User: The target is a GNAT family N-acetyltransferase from Kiloniella.

Target sequence: MSIQTGRTAILVPMTEADYPVWRERGIKAYAEDKAQSGYSLENAQKLSEESYTTSLPKGVNTPDNYIFTILNASEQPVGALWFAAKEDYGKKTAFIYDIEINLAERGKGLGKATMLALEAEIKKLGINRIGLHVFAFNKTAHALYASLGYKSTDITMEKII

Starting binder: SEEVIEELLEALADAEDQYEVIMRILSFVKENVEKGDEKEREIFEGSWDDFVDEIMGGDFEEDFSIDELIELFTNILRKHLNQ

In silico complex, binder last:
Amino acid sequence: MSIQTGRTAILVPMTEADYPVWRERGIKAYAEDKAQSGYSLENAQKLSEESYTTSLPKGVNTPDNYIFTILNASEQPVGALWFAAKEDYGKKTAFIYDIEINLAERGKGLGKATMLALEAEIKKLGINRIGLHVFAFNKTAHALYASLGYKSTDITMEKII
Amino acid sequence: SEEVIEELLEALADAEDQYEVIMRILSFVKENVEKGDEKEREIFEGSWDDFVDEIMGGDFEEDFSIDELIELFTNILRKHLNQ
Repeated sequence: MSIQTGRTAILVPMTEADYPVWRERGIKAYAEDKAQSGYSLENAQKLSEESYTTSLPKGVNTPDNYIFTILNASEQPVGALWFAAKEDYGKKTAFIYDIEINLAERGKGLGKATMLALEAEIKKLGINRIGLHVFAFNKTAHALYASLGYKSTDITMEKII
Repeated sequence: SEEVIEELLEALADAEDQYEVIMRILSFVKENVEKGDEKEREIFEGSWDDFVDEIMGGDFEEDFSIDELIELFTNILRKHLNQ
């Protein structure tokens, strides 16, 4: 439930019917990221598909993985999100892998409402730590998450000689 | 209202990247919310919320130029100021 008045994002578990389209879109996007990291396009595609198969072996029913369709106040689908509950040596983290808000829904207050609703879902799991990854060149995303209270935990650097 | 836009543009004039622009916009919004009455709080909080919504549309990896971010927020703020 959103705590901000006047704007609403409702998170509902993604249906089995919607999952294949979402999965295929995610595989393509992740493959593009892998190709940028030095893999051939063919290998990037294969690795991306293997990653999804490994991460979500039971699809929407995969334990510790939460895949939501985002609904607006009229209960129409306007996006999707996916996070996984992770535990490492007693440290519980909800790691966000994907947040998508349909481009046609810009200017309707769904972005902030979605983040608030996501935090509420994570709290229901007894988790108070949220993680995500931002590419260093994406200064807009970095600032956006900083404005939402996120802080960098690690920075990975390279030098080409 | 034109004075507010001029103050904003001065605050953003020498920002070096998108991170700095967005953080300066946030600071500008927070200052005006803190100092203002309820109407000013609604204007600036609403402008910030609309701005965030615009840059979150699609996916979070979309990158805007400095000029695009400044123009986007300026237009949003003008709309709220003219209500």

Model: All structures and binding changes here are computed, and none is confirmed by measurement.

User: True or false: the binder mutations Gly57→Leu and Glu62→Gln would favor binding.

Model: False; together they are predicted to disfavor it. Both are loop positions. Leu57 gains contact with target Ile99, Ile101 and Gly111, but Gln62 loses glutamate's salt bridge to target Arg106. The lost charge or glycine's lost flexibility may outweigh the new packing. The starting design stays.

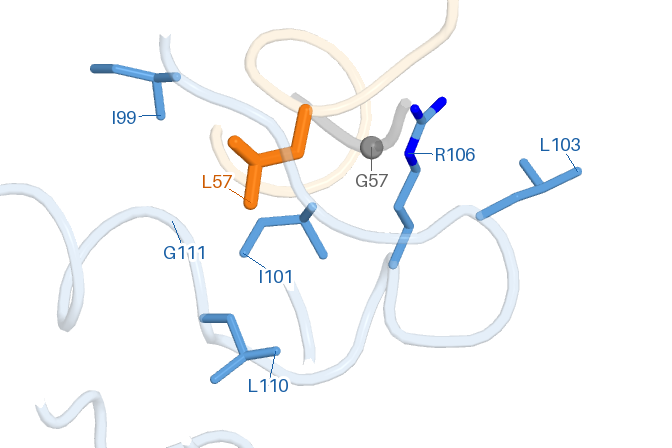
Gly57→Leu near target Ile99, Ile101 and Arg106, with the old residue gray, the new orange and the target blue. Throughout, dashed lines are the polar contacts of just the one model drawn; the text follows the consensus of the predictions, so the two can differ.

User: Would Ile55→Tyr cost the binder some binding?

Model: Yes, predicted binding falls, so isoleucine stays. In helix 3, tyrosine keeps the contact with target Thr140 and adds Leu144. The contacts don't explain the loss, though a bulky ring with a polar tip may fit poorly here.

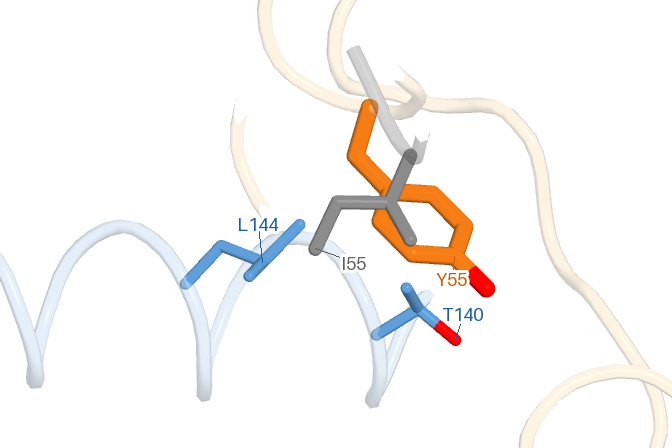
Ile55→Tyr beside target Thr140 and Leu144.

User: Do Leu26→Phe and Phe64→Pro strengthen, weaken or preserve binding?

Model: They strengthen it, by this estimate, and become part of the best design so far. Phe26 in helix 2 rests against target Ser147, as leucine did, while loop position 64 only grazes the target either way. Binder Met23 now reaches target Ala143 and Ala146. The helix may sit better, but neither mutation can be credited alone.

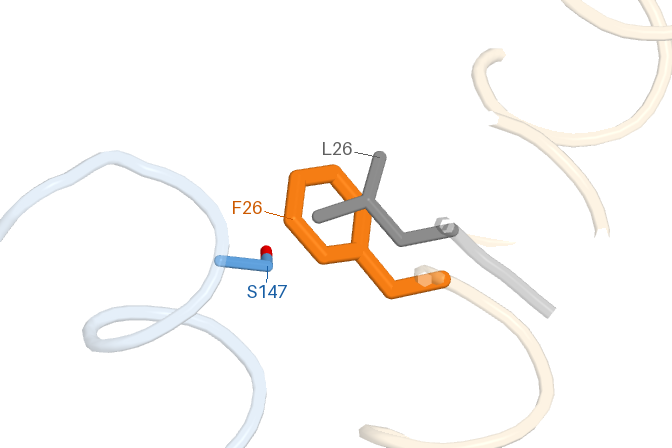
Leu26→Phe beside target Ser147.

User: True or false: relative to that design, Phe26→His with Asp53→Glu would favor binding.

Model: False; the prediction is weaker binding, so both are dropped. His26 still meets target Ser147. In helix 3, Asp53 hydrogen-bonds to the target backbone from Lys108 to Gly111, whereas the longer glutamate shifts to Leu110 through Lys112. Aspartate's short reach may suit this loop-to-helix junction, though the more polar histidine could also be responsible.

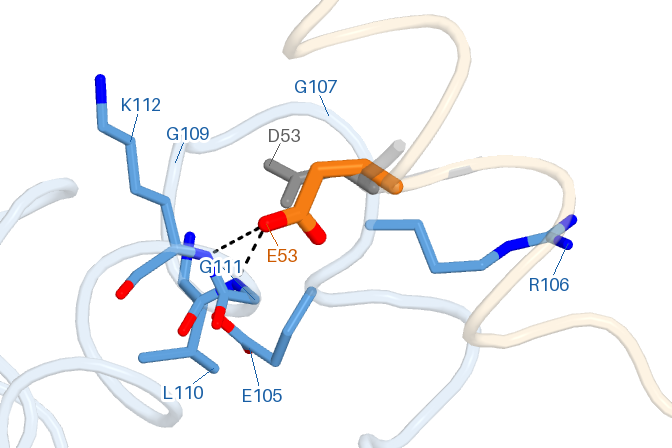
Asp53→Glu by the target stretch from Gly107 to Lys112.

User: Would Tyr19→Leu with Asp63→Asn cost binding?

Model: Yes, the predicted loss is large, and neither is kept. Leu19 in helix 2 retains target His142 and Ala143 but misses Ala146. In the binder's loop, Asn63 still bonds to target Thr140, but loses contact with Asn138 and trades a backbone hydrogen bond with Lys139 for one with Phe137. Aspartate's charge probably suits the backbone NH groups where that target helix begins, although the lost ring may matter too.

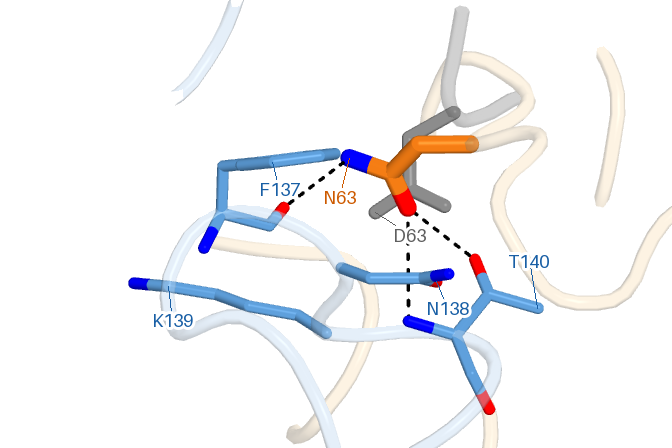
Asp63→Asn near target Phe137, Asn138, Lys139 and Thr140.

User: What is your estimate for Asp17→Glu with Asp63→Met?

Model: Much weaker predicted binding, so both aspartates stay. The variant has no reliable modelled position on the target, leaving its contacts unknown. Loop residue Asp17 lay against target Lys139, and glutamate at least keeps its charge. Methionine cannot reproduce Asp63's hydrogen bonds, making it the likelier cause.

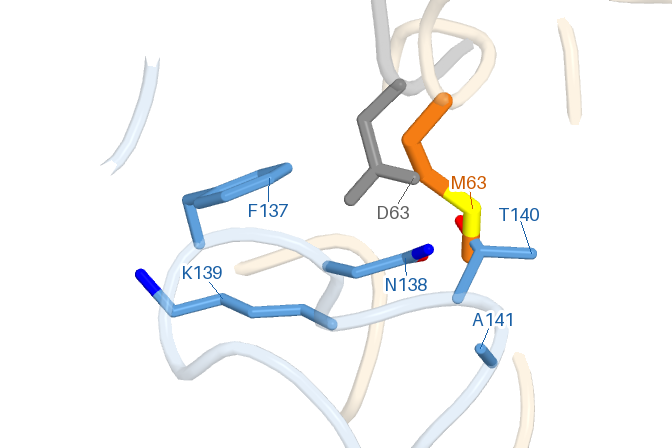
Asp63→Met near target Asn138, Lys139 and Thr140, with the variant overlaid on the earlier design's pose.

User: True or false: Gln18→Arg would favor binding.

Model: False; it is predicted to disfavor binding strongly and is dropped. Gln18 in helix 2 lies against target Lys139, while arginine only brushes that residue and Thr140. Binder Asp63 also loses its bond to the Lys139 backbone. Repulsion between arginine and lysine is a plausible reason.

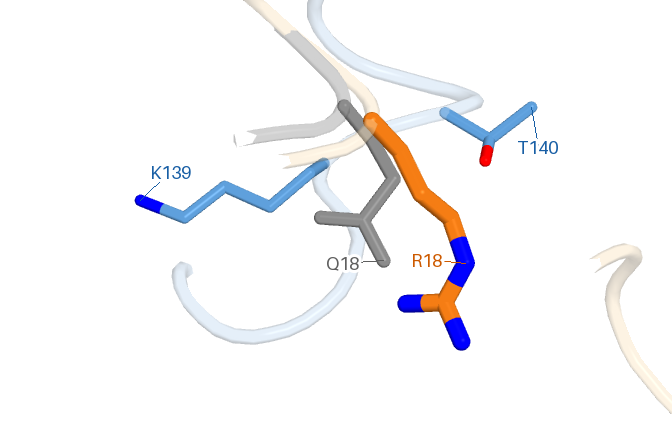
Gln18→Arg near target Lys139 and Thr140.

User: Would Glu54→Tyr cost binding?

Model: No, predicted binding improves, giving a new best design so far. Glu54 in helix 3 used its backbone to bond with target Arg106. Tyrosine lies against Arg106 and Gly107 and bonds to the arginine's backbone. Binder Asp50 also engages target Gly107 and Gly109, though a few contacts elsewhere disappear. A flat ring probably covers this target loop well.

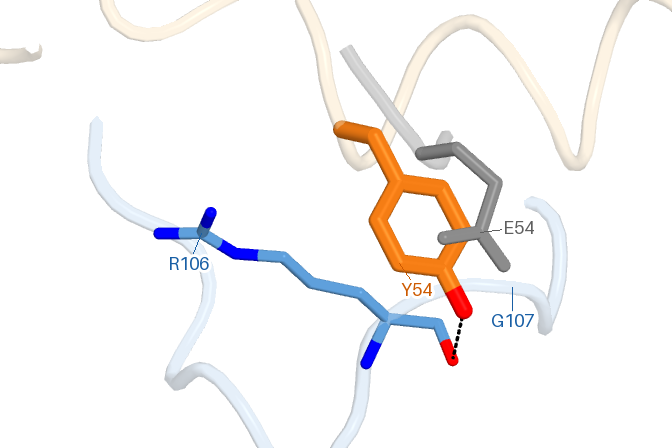
Glu54→Tyr beside target Arg106 and Gly107.

User: Do Ile55→Val and Met56→Arg strengthen, weaken or preserve binding?

Model: They weaken it greatly, by this estimate, and are discarded. Val55 keeps target Leu144 but loses Thr140. Met56, just after helix 3, nestles among target Ile99, Gly111 and Met115, whereas arginine makes only glancing contacts. The binder shifts, and its Asp50, Asp53 and Tyr54 lose hydrogen bonds. A charge in this hydrophobic pocket is the likelier problem, but valine may contribute.

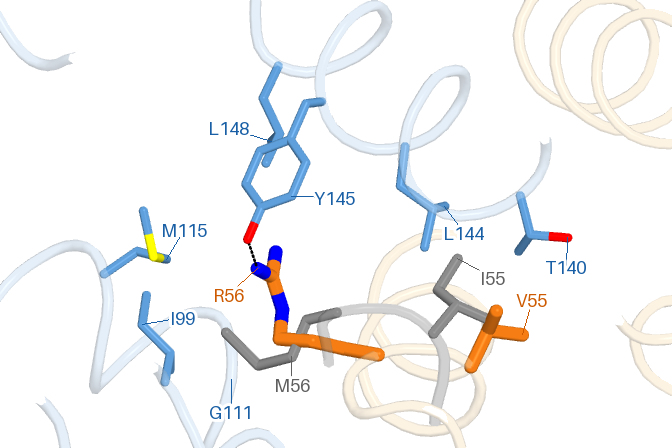
Ile55→Val and Met56→Arg near target Ile99, Met115, Thr140 and Leu144.

User: True or false: Ile55→Leu would favor binding.

Model: False; predicted binding is about the same, so isoleucine remains. Both side chains touch target Thr140 and Leu144. With the tyrosine result, this suggests a preference for a medium-sized aliphatic residue, whatever its branching.

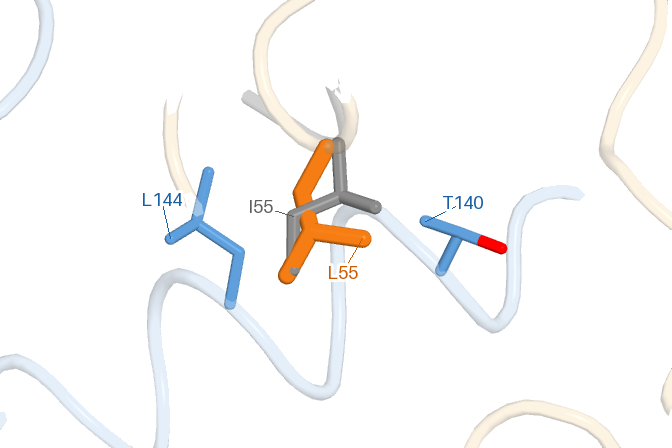
Ile55→Leu beside target Thr140 and Leu144.

User: Would Asp17→Leu with Ile22→Val cost binding?

Model: Yes, a great deal in the prediction, and neither carries forward. Leu17 gives up the salt bridge to target Lys139 and finds no lasting replacement. The shorter Val22 in helix 2 keeps target Ala143 but loses Thr140. Either loss could loosen the hold on that target helix.

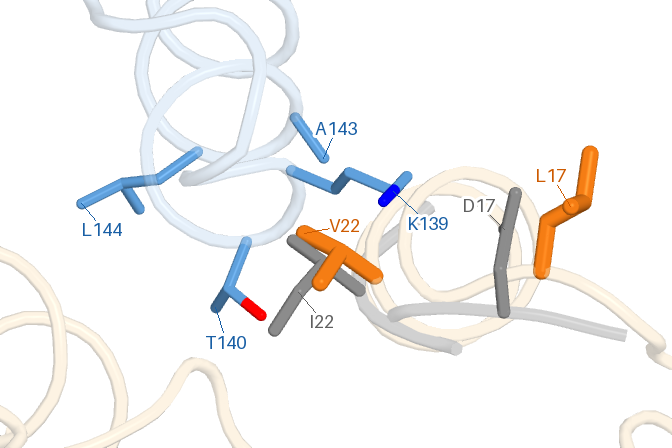
Asp17→Leu and Ile22→Val near target Lys139, Thr140 and Ala143.

User: How do you expect Tyr54→Phe with Phe60→Tyr to affect binding?

Model: They roughly preserve it, by this estimate, and are not adopted. Phe54 still covers target Arg106 and Gly107 without tyrosine's hydrogen bond, suggesting the ring matters more than the hydroxyl. In the binder's loop, Tyr60 keeps target Ala29 and exchanges Tyr30 for Glu32.

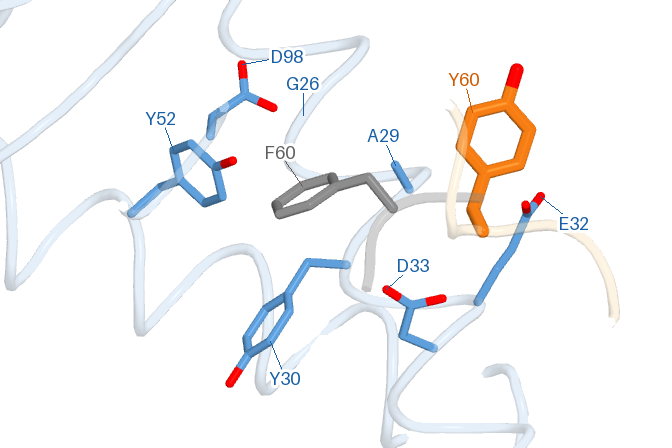
Phe60→Tyr near target Ala29, Tyr30 and Glu32.

User: True or false: Phe60→Ile would favor binding.

Model: False; predicted binding hardly changes, and phenylalanine stays. Isoleucine leaves target Ala29 and Tyr30 and only skims Asp33, so the ring seems to contribute little in this design.

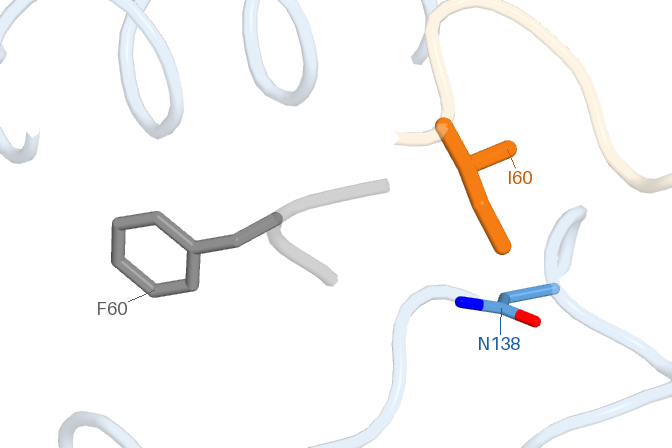
Phe60→Ile with target Asn138, the old binder overlaid on the new pose.

User: Would Met23→Leu with Phe60→Tyr cost binding?

Model: No, predicted binding is retained, with no gain to carry forward. Leu23 in helix 2 meets target Ala143 as methionine did, and Tyr60 keeps Ala29 while losing Tyr30. Both positions appear tolerant of similar side chains.

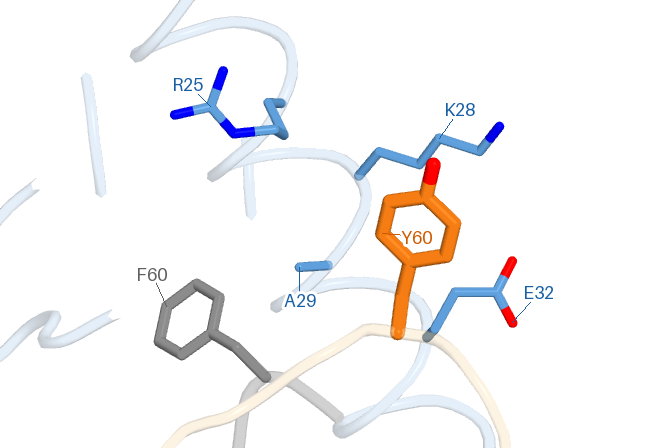
Phe60→Tyr near target Lys28, Ala29 and Glu32, with the old binder overlaid on the new pose.

User: Do Gly46→Asn and Met56→Ile strengthen, weaken or preserve binding?

Model: They strengthen it, by this estimate, and both are kept. Asn46 in helix 3 reaches target Arg7, where glycine made no stable contact. Ile56 retains target Ile99, Gly111 and Met115 and its backbone hydrogen bond to Tyr145, and adds Leu144. Binder Tyr54 loses its hydrogen bond. A better-filled pocket, the new Arg7 contact or both could explain the gain.

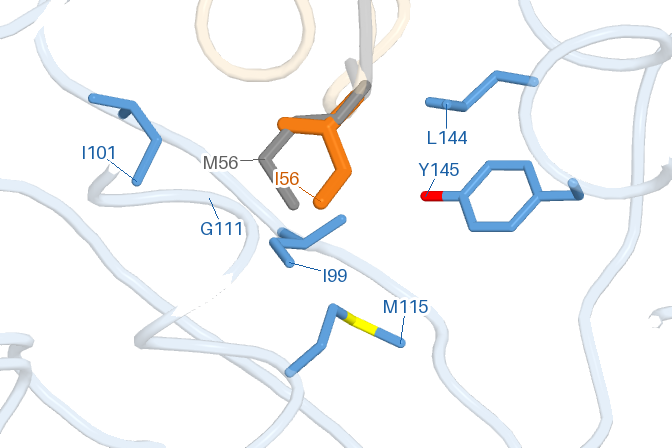
Met56→Ile among target Ile99, Gly111, Met115, Leu144 and Tyr145.

User: Which design is best overall?

Model: The one carrying Leu26→Phe, Gly46→Asn, Glu54→Tyr, Met56→Ile and Phe64→Pro. It is predicted to bind far better than the start, and its interface is modelled with confidence.

Final binder: SEEVIEELLEALADAEDQYEVIMRIFSFVKENVEKGDEKEREIFENSWDDFVDYIIGGDFEEDPSIDELIELFTNILRKHLNQ

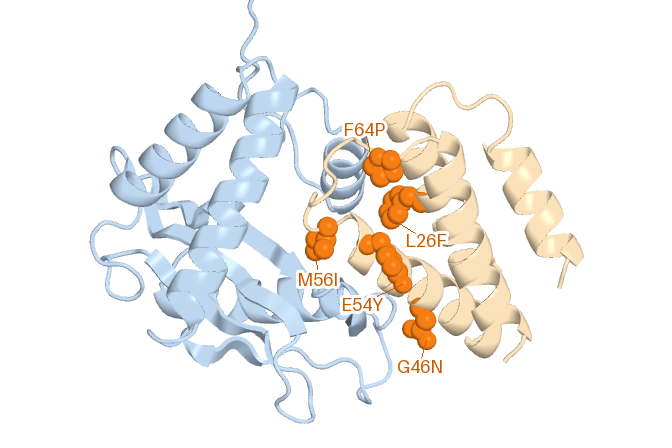
The final complex, with the target pale blue, the binder pale orange and the mutated side chains as orange spheres.

User: What does this target want from a binder?

Model: The predictions favor a hydrophobic center flanked by well-placed acids, although paired mutations leave some individual roles uncertain. At the center, binder position 56 suits isoleucine among target Ile99, Met115 and Leu144, and position 55 takes isoleucine or leucine. An aromatic ring at 54 covers target Arg106 and Gly107. Binder Tyr19, Ile22 and Phe26 line the target helix from Thr140 to Ser147.

Around these, the predictions favor binder Asp53 facing the target backbone from Gly107 to Gly111, Asp63 at target Thr140, and Asp17 with a neutral Gln18 beside target Lys139. Binder positions 23 and 60 look more forgiving.

The changes to avoid are arginine at binder position 18 or 56, tyrosine at 55, and replacing the aspartates at 17, 53 or 63, even with close relatives.